# Nanobody variants against glutaredoxin 1

The target is glutaredoxin 1 from Alphaproteobacteria: MYDIYTRPNCVWCVRAKDLLSRKGIKFNDLDITNDDLRNDLKSKAPGIKTIPQIFMNGKRIGDYNDLVEHLKITNKI

Starting nanobody, numbered sequentially along the chain: QVQLVETGGGLVQPGGSLKLSCAASGSISSIGFAGWYRQAPGKQRELVATMGAFGYIASEDSVKGRFTISRDNAKNTVYLQMNSLKPEDTAVYYCNADFDDDPLVEYWGQGTQVTVSS

A model of the two together, with the target as the first chain:
Amino acid sequence: MYDIYTRPNCVWCVRAKDLLSRKGIKFNDLDITNDDLRNDLKSKAPGIKTIPQIFMNGKRIGDYNDLVEHLKITNKI
Amino acid sequence: QVQLVETGGGLVQPGGSLKLSCAASGSISSIGFAGWYRQAPGKQRELVATMGAFGYIASEDSVKGRFTISRDNAKNTVYLQMNSLKPEDTAVYYCNADFDDDPLVEYWGQGTQVTVSS
């Protein structure tokens, strides 16, 4: 299960969601304007100050570029 | 080899409308994530609107309700309908897109001038 931490009107967040949708991959959109989700992100990725941040089954993939590389690797499988 | 070509710019009076087109050529792949940006003289380039293949949209607050981004996948073309134009919309408008075959590589068009003046 993919989880994306996002904020409203974020171009890279929209781009990451579009990429997963193009690949038919389900994901949860975790909007960090919710304080609980923002604190959850800080706990999972301490010191990371950028969004989006993408996780798969609780493991951090990273940002949009990291997501693309991850999908390239798994598509070869 | 891949080119994005913007058309539809011009001179228009305040309150007028223009429709910009961005056509992709030289690629056998479809436009993926696409958008419009603008740059006025002496200013930094700013977002206008973006659209993914699955309808995800982000747009700048000052153009919401006035500008509409759309796409025609059969023509591999992205559009920007601009209504209720204001002098502050005067800028060069640039198309930006990636393609389905490599979403890490983005392309830019040459730009089209939009001038809103009475």

All structures and binding outcomes here are computed predictions, not measurements.

## F54L+P103A

Binder Phe54 (CDR2) lies against target Ser21 and Arg22, and Pro103 (CDR3) against target Leu19 and Val68. Both also form backbone hydrogen bonds to the target. With these changes, predicted binding suffers. No reliable complex emerges, so neither can be singled out, though alanine may lack the rigidity that positions this backbone.

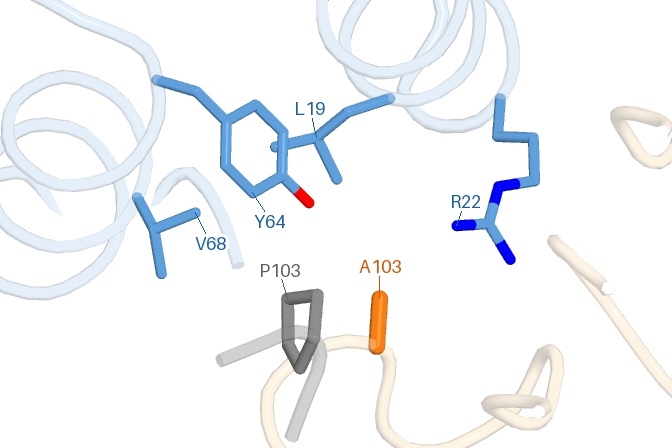
P103A (old side chain gray, new orange) with target Leu19, Arg22, Tyr64 and Val68 (blue). Throughout, dashed lines are the polar contacts of just the one model drawn; a bond that most other predictions lack is treated as absent in the text.

## G52L+I57P

In CDR2, Gly52 grazes target Asp18 and Ile57 grazes target Val14. The pair is likely a setback, and its placement is uncertain. Leucine may crowd the site, or proline may distort the loop.

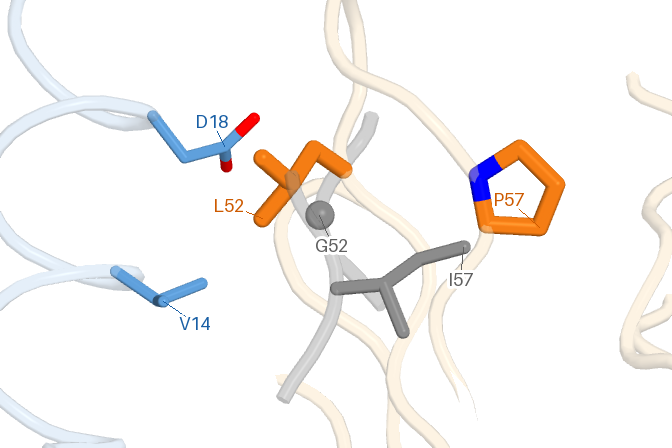
G52L+I57P with target Val14 and Asp18.

## D98W+D100W

In CDR3, Asp98 forms salt bridges with target Arg15 and Arg22, and Asp100 with Arg22. This variant is predicted to underperform the starting design and finds no dependable binding mode. Bulky, neutral rings plausibly leave the arginines without charge partners.

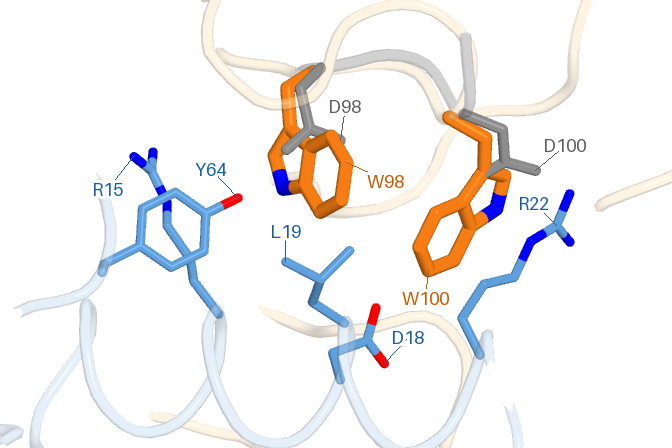
D98W+D100W with target Arg15, Arg22 and Tyr64.

## A58L+S59T

In CDR2, Ala58 touches target Val11, and the Ser59 backbone hydrogen-bonds to target Asn9. The computed effect is beneficial, and this variant becomes the current lead. Leu58 reaches both Asn9 and Val11, while Thr59 makes no persistent contact. Fuller nonpolar packing may explain the gain, although neither change is tested alone.

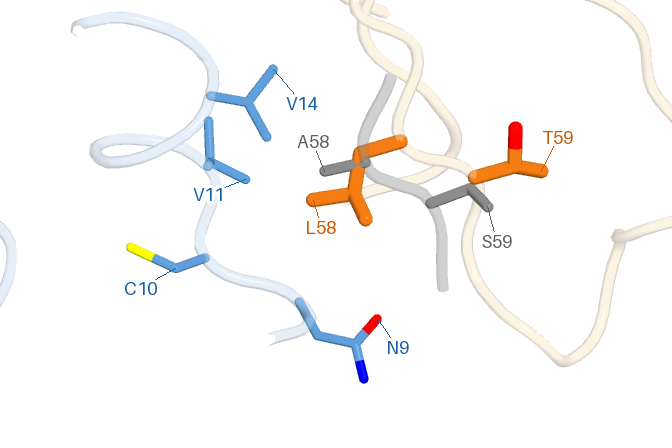
A58L+S59T with target Asn9, Cys10, Val11 and Val14.

## Y56F

Binder Tyr56 (CDR2) rests on target Val14, Lys17 and Asp18 and hydrogen-bonds to Ser21. Y56F probably makes little difference to binding and is not retained. Phenylalanine keeps the packing without the hydrogen bond, suggesting that the hydroxyl contributes little.

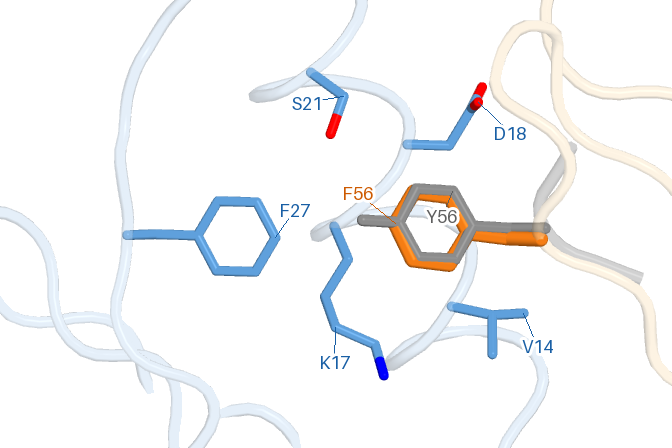
Y56F with target Val14, Lys17, Asp18 and Ser21.

## F54Y+D98N

Binder Phe54 covers target Ser21 and Arg22, while Asp98 pairs with target Arg15 and Arg22. Placed in the current lead, these changes appear unfavorable to predicted binding. Tyr54 preserves the old contacts, but Asn98 loses both salt bridges and only brushes target Tyr64. The bridge from binder Asp102 to target Lys72 also disappears. Lost charge pairing is the likelier cause.

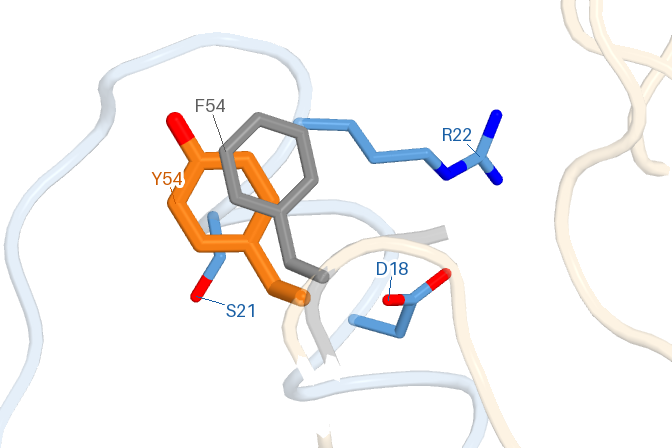
F54Y with target Asp18, Ser21 and Arg22.

## F33N+Y56F

Binder Phe33 (CDR1) spans target Val11, Val14, Arg15 and Asp18, and Tyr56 shares Val14 and Asp18. Modelled binding declines. Asn33 touches only Arg15, Phe56 leaves Val14, and several CDR3 contacts with Arg15 vanish. Because Y56F alone is roughly neutral, the loss probably comes from removing the ring that covers the two valines.

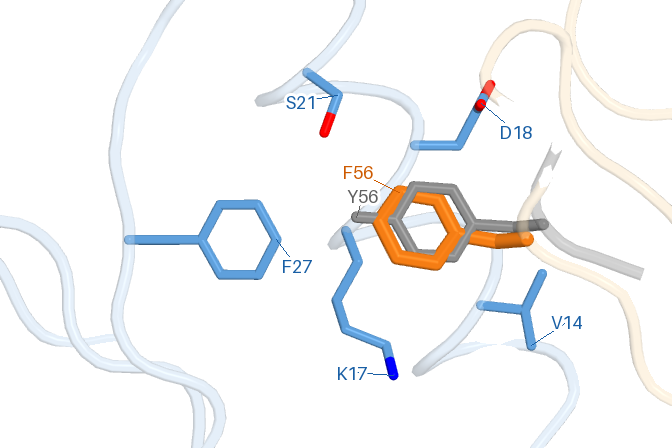
Y56F with target Val14, Lys17, Asp18 and Ser21.

## G52R+Y56I

Binder Gly52 sits just within reach of target Asp18, and Tyr56 contacts target Val14, Lys17, Asp18 and Ser21. This combination is likely a major setback. No credible complex is obtained, so the cause is unresolved. As with G52L, there may be too little room for a large side chain at 52.

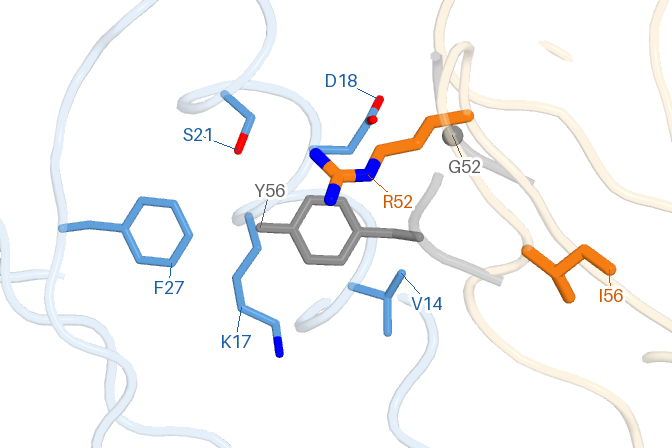
G52R+Y56I, overlaid on the current lead's pose, with target Val14, Lys17 and Asp18.

## F33H+Y56L

The binder's Phe33 and Tyr56 rings both meet target Val14 and Asp18, and Phe33 also covers Val11 and Arg15. The variant is expected to bind less well than the current lead. His33 retains only Arg15, and Leu56 only Val14 and Lys17, although binder Asp98 gains a hydrogen bond to target Tyr64. Like asparagine, histidine may be too polar for the valine patch, but Y56L could contribute.

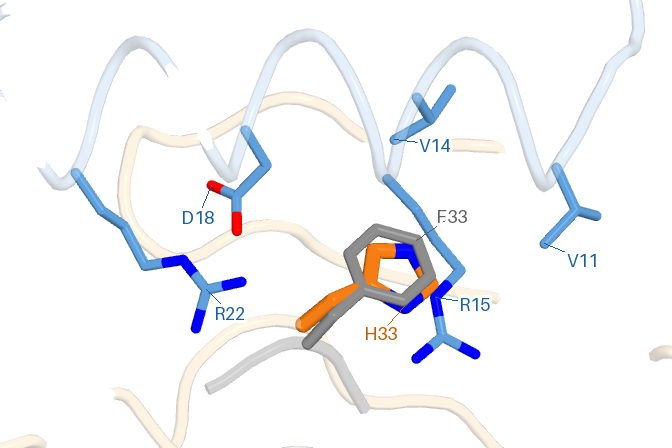
F33H with target Val11, Val14, Arg15 and Asp18.

## D98E

Binder Asp98 bridges target Arg15 and Arg22. The prediction for D98E is favorable, and it joins the current lead. Glu98 keeps both salt bridges and adds a hydrogen bond to target Tyr64, while binder Tyr56 slips off target Val14. The extra methylene probably lets one carboxylate reach all three partners.

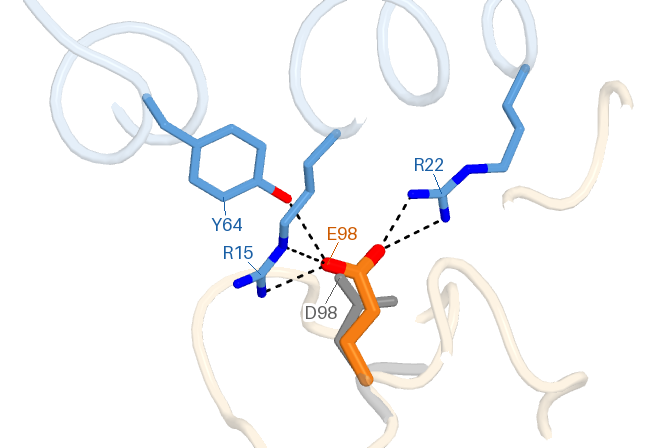
D98E with target Arg15, Arg22 and Tyr64.

## L58Y

In the current lead, binder Leu58 nestles against target Asn9, Cys10, Val11 and Val14. L58Y probably impairs binding severely. Tyr58 keeps only Asn9 and Val11. Binder Tyr56 regains Val14, but Pro103 loses its backbone hydrogen bonds to target Arg15 and Tyr64. The larger ring may fit poorly and shift the nanobody enough to disturb CDR3.

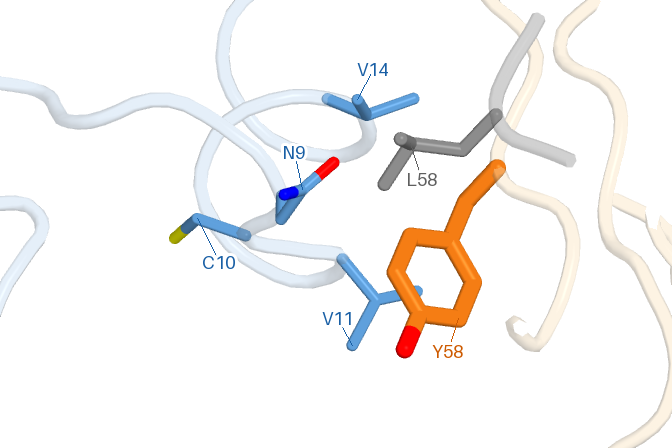
L58Y with target Asn9, Cys10, Val11 and Val14.

## F54S+Y56G

Binder Phe54 contacts target Ser21 and Arg22 and bonds to Asp18 through its backbone. Tyr56 contacts target Lys17, Asp18 and Ser21. Together, the changes seem to strengthen predicted binding, and both enter the current lead. Ser54 keeps the backbone bond and adds another hydrogen bond to Asp18, whereas Gly56 has no lasting contact. The new bond or a less crowded loop may outweigh the lost packing.

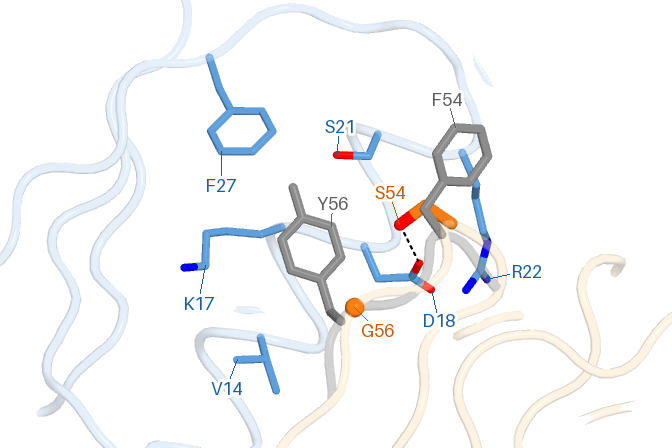
F54S+Y56G with target Lys17, Asp18, Ser21 and Arg22.

## F33L+E98R

Binder Phe33 covers target Val11, Val14, Arg15 and Asp18, and Glu98 engages target Arg15, Arg22 and Tyr64. Predicted binding deteriorates sharply, with no well-defined complex. Arg98 would probably be repelled by the two target arginines, and Leu33 may cover less surface, but their effects cannot be separated.

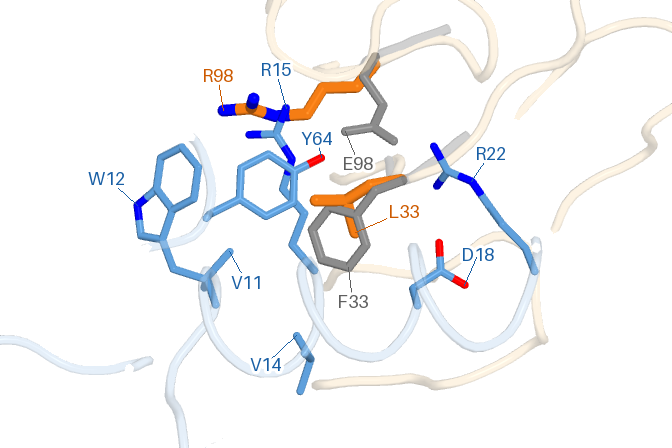
F33L+E98R, overlaid on the current lead's pose, with target Val11, Val14, Arg15 and Arg22.

## A53E+D102Y

Binder Ala53 (CDR2) touches target Arg22 and bonds to Asp18 through its backbone. Asp102 (CDR3) pairs with target Lys72. This pair is likely a large step backward. Glu53 keeps those contacts and adds a salt bridge to Arg22, but Tyr102 finds no stable partner. Binder Asp100 also loses target Lys23, and Pro103 loses target Leu19. Loosening of CDR3 may outweigh the new bridge.

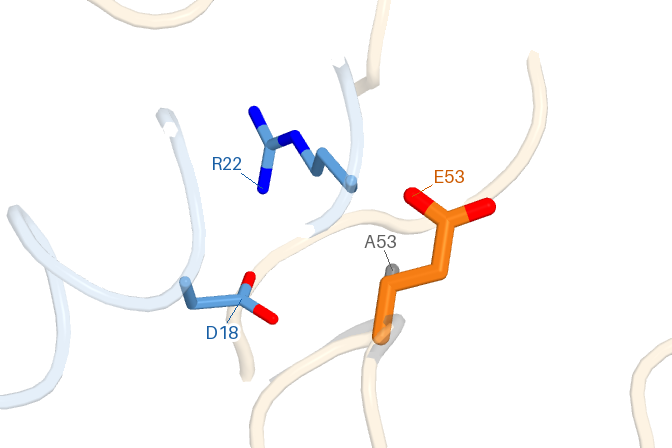
A53E with target Asp18 and Arg22.

## T50W+E98W

Binder Thr50 (CDR2) abuts target Val11, and Glu98 holds target Arg15, Arg22 and Tyr64. The variant falls far below the current lead in modelled binding and cannot be placed reliably. Tryptophan removes the charge at 98 and may overfill either site.

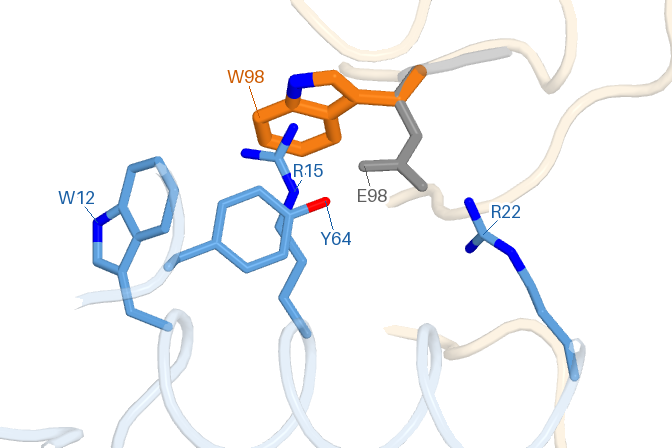
E98W, overlaid on the current lead's pose, with target Trp12, Arg15, Arg22 and Tyr64.

## S54Y+L104R

Binder Ser54 hydrogen-bonds to target Asp18, and Leu104 (CDR3) leans on target Asn65 and Val68. The computed effect is detrimental. Tyr54 gains packing against Ser21 and Arg22 but keeps only the backbone bond to Asp18. Arg104 retains Val68 and pairs with target Glu69, yet lies close to positively charged Lys72. That repulsion, the lost hydrogen bond, or both may be responsible.

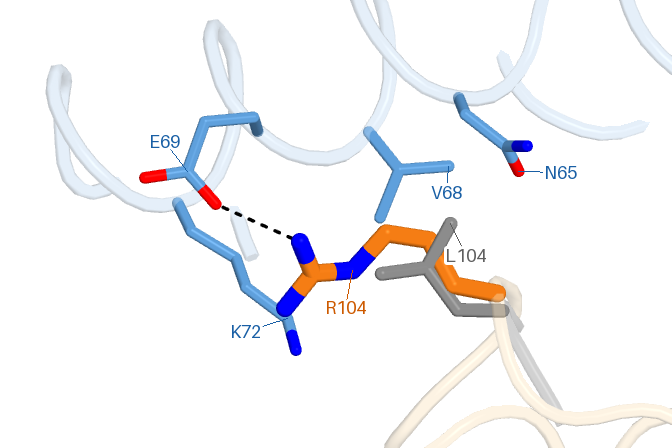
L104R with target Asn65, Val68, Glu69 and Lys72.

## Final design and interface preferences

The best design carries F54S+Y56G+A58L+S59T+D98E. It is predicted to bind far better than the starting nanobody, with moderate confidence in the modelled interface.

Final sequence: QVQLVETGGGLVQPGGSLKLSCAASGSISSIGFAGWYRQAPGKQRELVATMGASGGILTEDSVKGRFTISRDNAKNTVYLQMNSLKPEDTAVYYCNAEFDDDPLVEYWGQGTQVTVSS

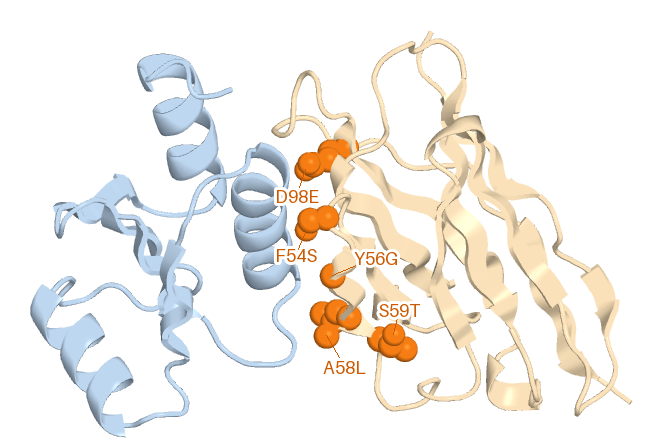
The final complex, with the target pale blue, the binder pale orange and the changed side chains as orange spheres.

The predictions favor acidic CDR3 side chains facing the target's basic residues. Binder Glu98 serves Arg15, Arg22 and Tyr64, Asp100 pairs with Arg22 and Lys23, Asp102 with Lys72, and Glu106 with Arg15. Glutamate at 98 is preferred over aspartate, and every variant that removes an acid at 98, 100 or 102 fares worse, although each carries a second change.

Nonpolar side chains are favored on two target patches. Binder Phe33 and Leu58, supported by Leu47 and Thr50, cover the region around Val11. Pro103 and Leu104 cover Leu19 and Val68, with the Pro103 backbone bonded to Arg15 and Tyr64. Near target Asp18, the models favor a compact CDR2 that hydrogen-bonds through Ala53 and Ser54 and needs no ring at 56.

The clearest single change to avoid is tyrosine at binder position 58. Paired changes also argue against polar residues at 33, bulk at 50 or 52, and positive charge at 98 or 104.